The target is ribosomal RNA small subunit methyltransferase H.

Target sequence: MTAQQDFHFPVLLRQTVEYLLTNPDGIYVDGTVGGGGHAYQVLSGLGERGRLIAIDQDPEAIQAAKRRLSLFGEKVSFHLSGFQNLPAILQQQGIEAVDGILLDLGVSSHQLDSPRRGFSYRFRGPLDMRMNPQAQKTAWQVVNTYPEEELVAVFRRYGEEKMAAKIAHRICQQRGKEKIEDTFQLRRIIESVTYTSKPQKILSRIFQAIRIEVNGELEILRPSVEQCINLLKAGGRLCIISYHSLEDRTIKSLFIQYSKGCICPPRLPTCVCGGKKILKLIAKRPILPSEEEKKANRRARSAKLRVAEKTADSK

Starting minibinder sequence: NKEKEKLIKELKKLIEEIFKIEDKIDKLLEKYEKEGEEGKEIVEELVKAIVKLEEVEDKKREVINKLMQ

Co-folded model of the target and the binder:
Amino acid sequence: MTAQQDFHFPVLLRQTVEYLLTNPDGIYVDGTVGGGGHAYQVLSGLGERGRLIAIDQDPEAIQAAKRRLSLFGEKVSFHLSGFQNLPAILQQQGIEAVDGILLDLGVSSHQLDSPRRGFSYRFRGPLDMRMNPQAQKTAWQVVNTYPEEELVAVFRRYGEEKMAAKIAHRICQQRGKEKIEDTFQLRRIIESVTYTSKPQKILSRIFQAIRIEVNGELEILRPSVEQCINLLKAGGRLCIISYHSLEDRTIKSLFIQYSKGCICPPRLPTCVCGGKKILKLIAKRPILPSEEEKKANRRARSAKLRVAEKTADSK
Amino acid sequence: NKEKEKLIKELKKLIEEIFKIEDKIDKLLEKYEKEGEEGKEIVEELVKAIVKLEEVEDKKREVINKLMQ
């Protein structure tokens, strides 16, 4: 849960919209619309011909966004999909390129508040954690079937958790006796190892790590960002908000790589990527929330905004 | 089970290699952010490390798939 009501507070709202909205009559994409917080502000800044394409893979998010954005009428269209499918969505709309794309990564407040989805240690629910309920991999499979070594790697890489090895070992001990079926069973296992009266940080890191693995969040990120870069008009901007170090690493690395112009491996004798369209980094360093925003919104604490602009470089 | 033990040993090696490559990438990115070290060499090293990381990740996924069968 956020520090406020269960309505989402858009992270880095003002900064994101200011960087994103370069042409009020342009076409914009919110690839992770959630409850519509950023989208509301974008739509409010659009001119008469401006449009927003709103995407989310979570049906509950789409419904919330439809309610919040209803006053904008046909200026916004809604698409129940993952942002990795943006090329197909734009093709269906007859759109070849857009003026800006926003990706706000991570879990929404709706997902955290849905006990039956299993995203939060705060509610008893199944070990699920799927953002798309039709997907095959669940948290149950990760927790009960992964080799101990891979569980350690998942917790260290995606959760940055110092106690990863101890937690993974205890999970494997318990699942050898009886499968771990719900979020509270998993929570109790983690608490039994951590020896702290305030285990919330460790629990958050482990649940986040499992969610990232369940949803392939890092596997789809690189190709999706590359697709977004290709779909920008010259002068269009890609704004990405990330919430953990591996997301940020992926985004930073891609932005740096594409600011070079060619994405081919350095050892190739000729360029095979056709990379004539490249990025200009609008900010070399990530844009961070103020201390006031971090105090008011727990989702903002690890947030980083990166912004890049599509150039018209012919090379 | 002996095949399983070999796969687990291979998995451990691949995970260790992943962490080493990720540490190298983090250090290169820190250099890049500190202005004055934006040279072509830093970007070239970064791209090489990313390509290697993807190769090792693919191998790790293959090993995990075999272990899960």
């Amino acid at each position: 849960m956020t520090a406020q009501q269960d309505f989402h507070f858009p992270v880095l709202l003002r900064q994101t919209v200011e960087y994103l909205l370069t042409n009020p009559d342009g076409i914009y994409v919110d690839g992770t619309v959630g409850g519509g917080g950023h989208a509301y502000q974008v739509l409010s800044g659009l001119g008469e011909r401006g449009r927003l394409i709103a995407i989310d893979q979570d049906p509950e998010a789409i419904q919330a966004a439809k309610r919040r954005l209803s006053l904008f009428g046909e200026k916004v269209s809604f698409h129940l999909s993952g942002f990795q499918n943006l090329p197909a969505i734009l093709q269906q709309q007859g759109i070849e390129a857009v003026d800006g794309i926003l990706l706000d990564l991570g879990v929404s407040s709706h997902q955290l508040d849905s006990p039956r989805r299993g995203f939060s240690y705060r509610f008893r629910g199944p070990l699920d954690m799927r953002m798309n309920p039709q997907a095959q991999k669940t948290a149950w499979q990760v927790v009960n079937t992964y080799p101990e070594e891979e569980l350690v790697a998942v917790f260290r890489r995606y959760g940055e958790e110092k106690m990863a090895a101890k937690i993974a070992h205890r999970i494997c001990q318990q699942r050898g006796k009886e499968k771990i079926e719900d979020t509270f069973q998993l929570r109790r296992i983690i608490e039994s190892v951590t020896y702290t009266s305030k285990p919330q940080k460790i629990l958050s890191r482990i649940f986040q790590a499992i969610r990232i693995e369940v949803n392939g969040e890092l596997e789809i990120l690189r190709p999706s960002v590359e697709q977004c870069i290709n779909l920008l008009k010259a002068g269009g901007r890609l704004c990405i908000i990330s919430y953990h170090s591996l997301e940020d690493r992926t985004i930073k690395s891609l932005f740096i790589q594409y600011s070079k112009g060619c994405i081919c491996p350095p050892r190739l004798p000729t360029c095979v990527c056709g990379g004539k369209k490249i990025l200009k980094l609008i900010a070399k360093r990530p844009i961070l929330p103020s201390e006031e925003e971090k105090k008011a919104n727990r989702r903002a604490r690890s947030a980083k905004l990166r912004v890049a602009e599509k150039t018209a470089d012919s090379k | 089970n002996k095949e399983k033990e070999k796969l687990i040993k291979e998995l451990k090696k691949l995970i260790e290699e992943i962490f080493k490559i990720e540490d190298k990438i983090d250090k290169l990115l820190e250099k890049y952010e500190k202005e004055g070290e934006e040279g072509k060499e830093i970007v070239e090293e970064l791209v090489k490390a990313i390509v290697k990381l993807e190769e090792v990740e693919d191998k790790k996924r293959e090993v995990i798939n075999k272990l899960m069968q």

All structures and outcomes described here are computational predictions, and none has been checked by experiment.

The first variant, L46->G/I64->V, alters the binder's second helix, where L46 grazes target S253 and I256 and I64 rests against target E150. The pair is predicted to be tolerated, and the starting sequence remains the working design. G46 makes no lasting contact, while V64 still reaches E150. Elsewhere, binder K40 gains a hydrogen bond to the backbone of target C262 and binder K12 loses its salt bridge to target E149, so gains and losses may cancel.

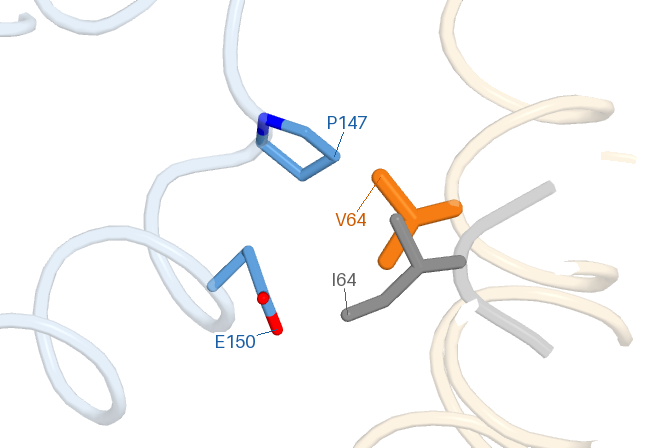
I64->V beside target P147 and E150, with the old side chain gray, the new one orange and target residues blue. Each close-up shows one of several predicted models, with close polar atoms joined by dashes; only those that persist from model to model count as bonds in the text.

M68->K replaces a methionine near the end of the second helix that lies against target T145 and Y146. The modelled interaction gets much weaker. The lysine finds no stable partner, and several other contacts lapse, including that of binder I18 with target R157. This patch probably prefers a nonpolar side chain to a charged one.

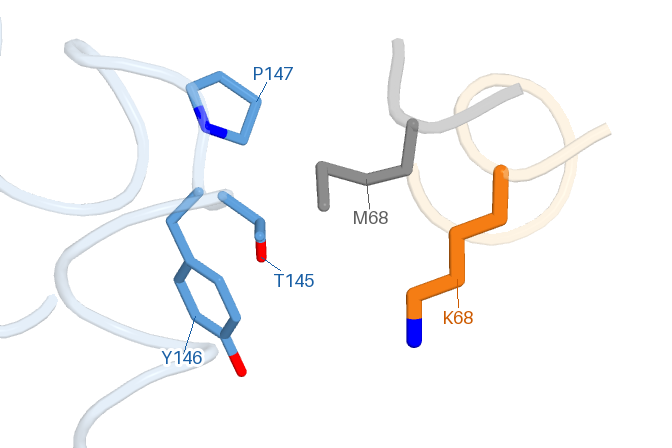
M68->K with target T145, Y146 and P147.

In the first helix, E22->R/Y32->K changes a glutamate that forms salt bridges with target R157 and R249 and a tyrosine that touches target I256. This is predicted to be severely damaging. No reliable bound arrangement emerges. Placing an arginine between two target arginines plausibly turns attraction into repulsion, although the loss of the aromatic ring may also contribute.

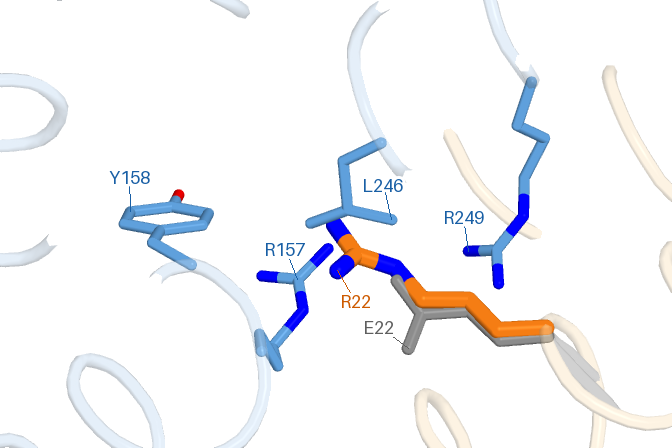
E22->R, superimposed on the earlier design's pose, with target R157, Y158, L246 and R249.

L29->P/E57->K involves both helices: L29 in the first leans on target K252, and E57 in the second pairs with target R157. The variant comes out far behind in the prediction, and its placement on the target is uncertain. Proline tends to break helices and lysine would be expected to repel R157, so either substitution could be responsible.

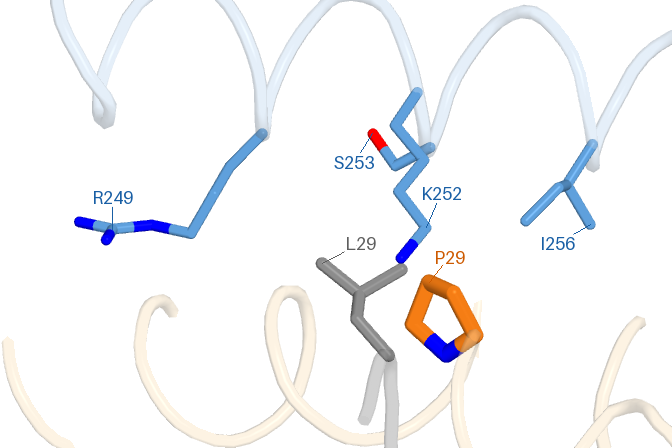
L29->P near target R249, K252, S253 and I256.

V47->T introduces a hydroxyl group where the second helix meets target Q257. It is predicted to be harmless, though it brings no clear gain and is not kept. The threonine hydrogen-bonds to Q257, and binder L29 picks up contacts with target R249 and S253. The new bond may merely repay the cost of removing water from the hydroxyl.

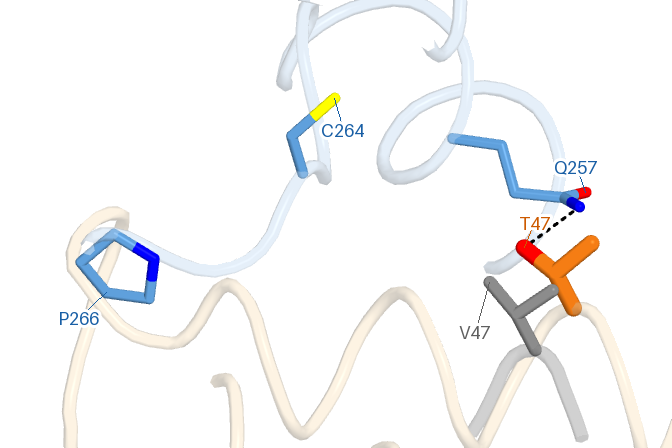
V47->T with target Q257, C264 and P266.

I64->V is next made alone, shortening the side chain that touches target E150. The substitution is predicted to be advantageous and enters the working design. Valine contacts target P147 as well as E150, although binder L11, K12 and M68 each give up an interaction. The smaller branched residue may fit more comfortably, and comparison with the first variant suggests that L46->G offset this benefit.

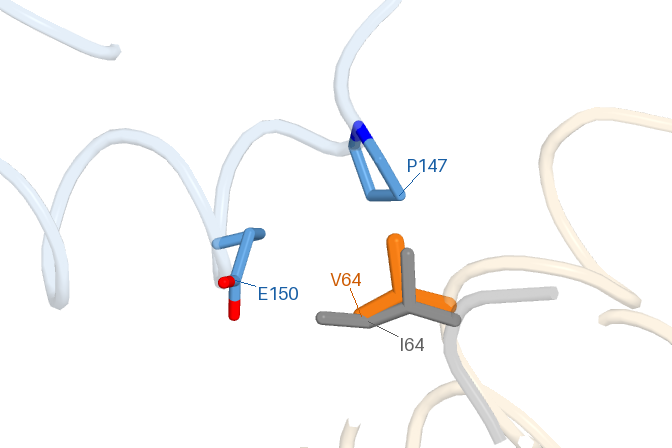
I64->V with target P147 and E150.

R61->A truncates a second-helix arginine that lies along target E219 and forms a salt bridge with it. A large weakening of the modelled interaction follows. Alanine has no persistent target contact, and binder K60 no longer rests against target E150. A new salt bridge between binder E16 and target R156 does not compensate, which suggests that the charge and reach of R61 matter.

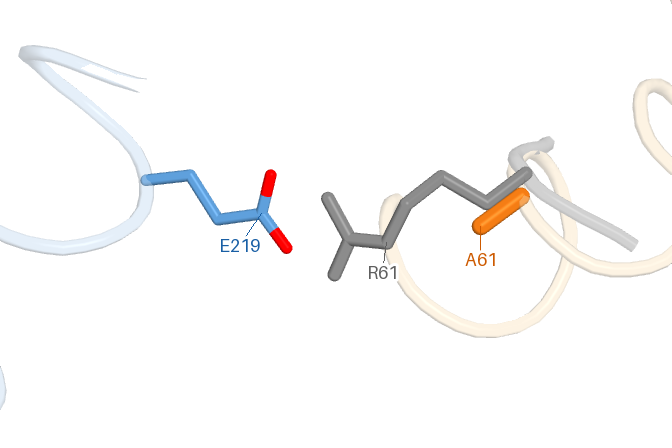
R61->A opposite target E219.

I15->F puts an aromatic ring in the first helix, where isoleucine sits against target E149 and A153. The change is predicted to be very harmful. The binder can no longer be placed with confidence, perhaps because the helix approaches A153 too closely to admit a ring.

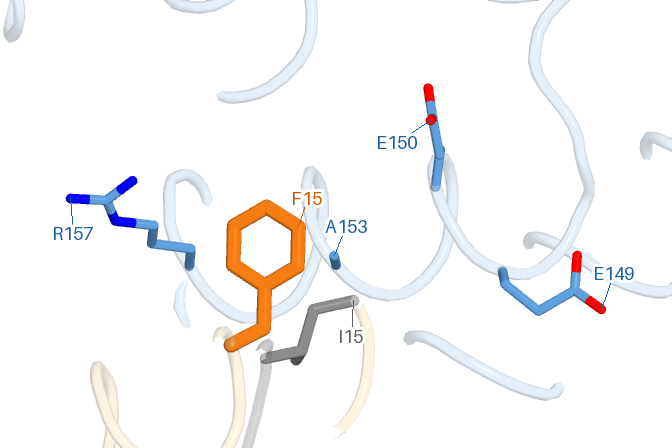
I15->F among target E149, E150, A153 and R157.

Further along that helix, F19->L/E22->Q alters the phenylalanine covering target R156 and R157 and the glutamate bridging target R157 and R249. In the prediction it falls far behind the working design, with no dependable binding geometry. Leucine lacks a flat face to lay against arginine, and glutamine lacks the complementary charge. Both losses could matter, and their effects cannot be separated.

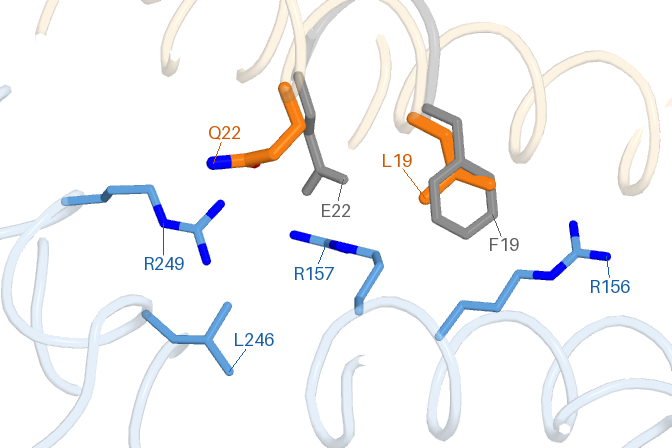
F19->L/E22->Q with target R156, R157, L246 and R249.

K40->R lies at the start of the second helix, where the working design's lysine touches target I263 and hydrogen-bonds to the backbone of target C264. The modelled interaction is essentially unchanged, so lysine stays. Arginine keeps the I263 contact without the hydrogen bond, implying that this bond contributes little.

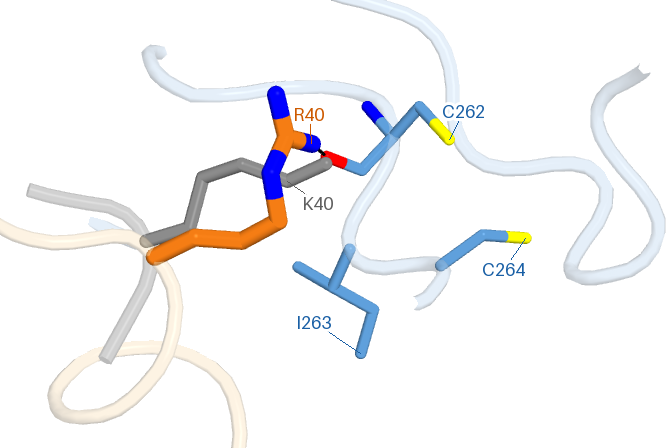
K40->R beside target C262, I263 and C264.

K12->R makes the same exchange in the first helix, at a residue resting on target E149. It is predicted to be tolerated and is not carried forward. Arginine adds a salt bridge to E149 and binder L11 regains target P147, while binder K40 loses its bond to the target backbone. An exposed ion pair competes with water, which may limit its value.

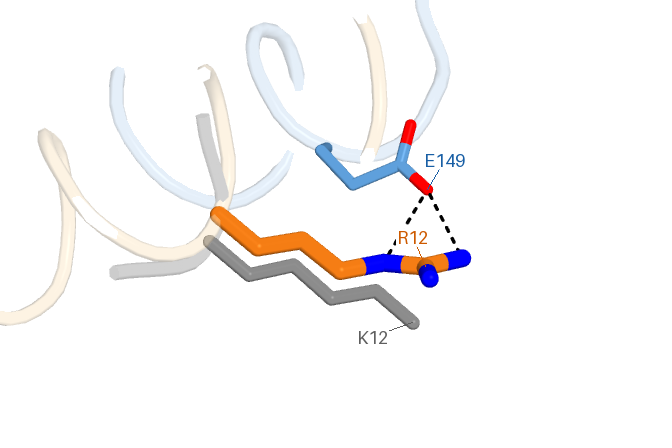
K12->R facing target E149.

G39->S adds a small side chain in the binder's connecting loop, where glycine has no regular contact with the target. The variant comes out level in the prediction, and glycine is retained. Serine does not engage the target either, which probably explains the indifference.

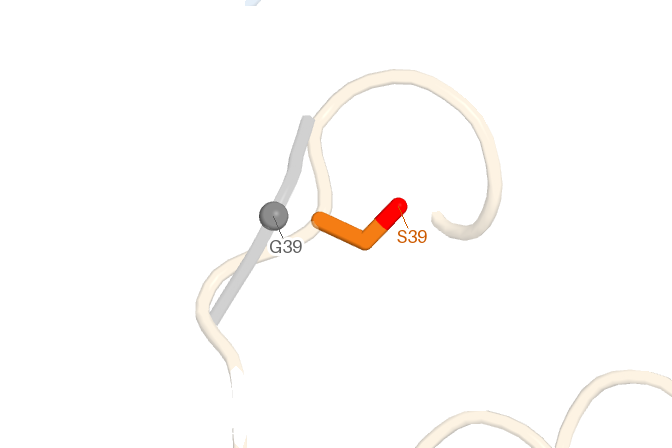
G39->S, with no target residue near enough to be drawn.

K60->E reverses the charge of a second-helix lysine that forms a salt bridge with target E150 but also lies near the positive target R157. The reversal is predicted to be highly damaging, and it leaves no trustworthy model of the complex. Any attraction to R157 is presumably outweighed by trading the E150 salt bridge for repulsion.

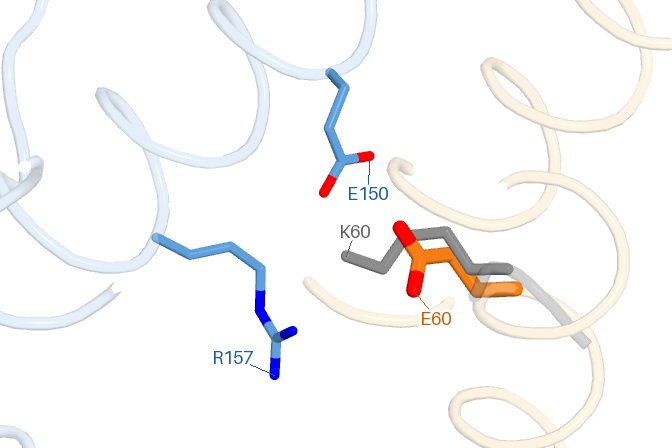
K60->E with target E150 and R157.

E33->D/L67->I shortens a first-helix glutamate paired with target K252 and reshapes a second-helix leucine lying on target P147. Together they come out ahead in the prediction, and both join the working design. Each new residue keeps its predecessor's partner, while binder L11 regains P147 and binder E22 settles against target R157. A subtly better fit is plausible, but neither substitution can be credited alone.

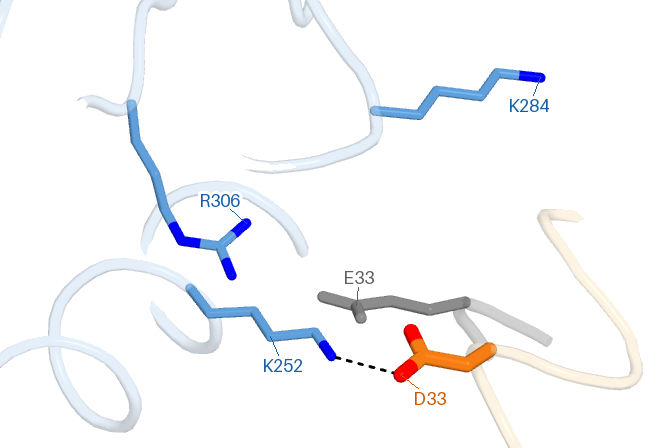
E33->D near target K252, K284 and R306.

M68->I returns to the end of the second helix, where the methionine now touches only target Y146. The modelled interaction gets stronger, and the substitution is kept. Isoleucine contacts target T145 instead. That exchange alone does not explain the gain, but alongside the lysine result it suggests a preference for a compact, nonpolar side chain.

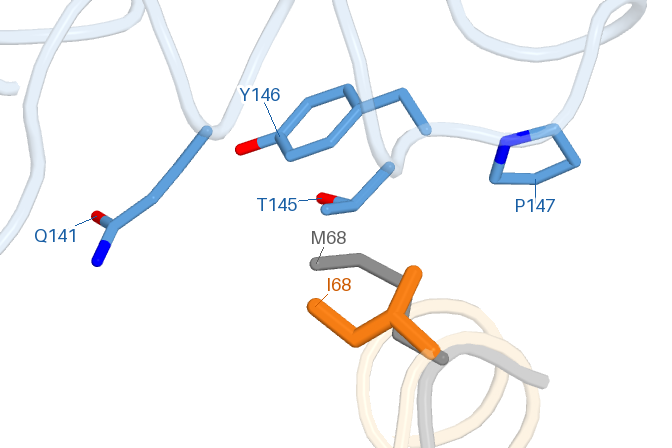
M68->I with target Q141, T145, Y146 and P147.

L29->R/E57->Q changes the leucine now lying against target R249 and K252 and the glutamate paired with target R157. The combination is predicted to be harmful and is set aside. R29 hydrogen-bonds to target S253 and the backbone of R249, and Q57 holds R157 through a hydrogen bond in place of the salt bridge. However, R29 brings positive charge close to R249, which loses its contacts with binder E22 and I25. The new hydrogen bonds probably cannot make up for the disrupted charge pairs.

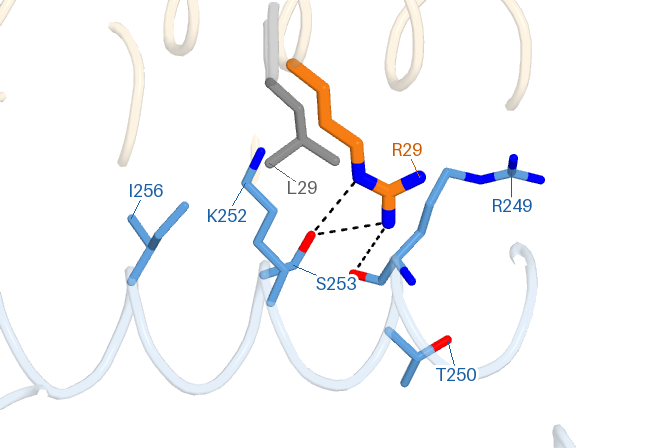
L29->R among target R249, T250, K252, S253 and I256.

The best design overall carries E33->D/I64->V/L67->I/M68->I and comes out far ahead of the start in the prediction, with a confidently modelled interface.

Final sequence: NKEKEKLIKELKKLIEEIFKIEDKIDKLLEKYDKEGEEGKEIVEELVKAIVKLEEVEDKKREVVNKIIQ

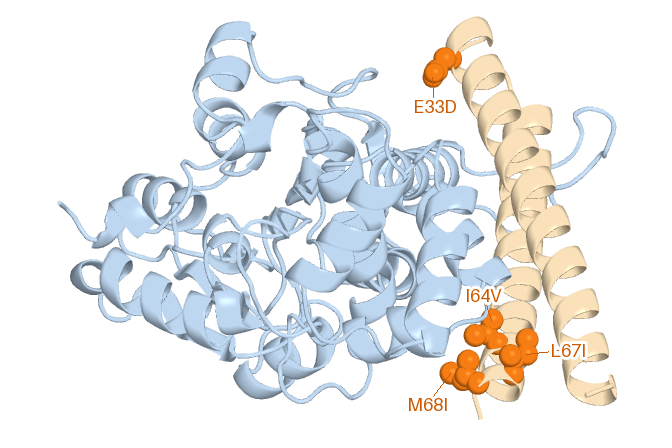
The final complex, with the target pale blue, the binder pale orange and the side chains that differ from the start as orange spheres.

Against this target, the predictions favor a binder that matches charge locally. Acidic binder residues meet the basic patches: E22 pairs with target R157 and R249, E57 with R157, D33 with K252, and the unvaried E54 with R222. Basic binder residues K60 and R61 meet target E150 and E219. The evidence is most direct for these last two, since positions 22, 33 and 57 were changed only alongside other substitutions.

Around these charge pairs, the predictions favor closely fitting nonpolar side chains: isoleucine at binder position 15 against target E149 and A153, probably phenylalanine at 19 over target R156 and R157, and compact branched residues at 64, 67 and 68 against target E150, P147 and T145. Conservative changes at binder positions 12, 39, 40 and 47 make little predicted difference. The models disfavor a bulky ring at 15, lysine at 68, and reversing the charge at 60 or removing it at 61. With less certainty, they also argue against giving up the acids at 22 and 57 or placing proline or arginine at 29.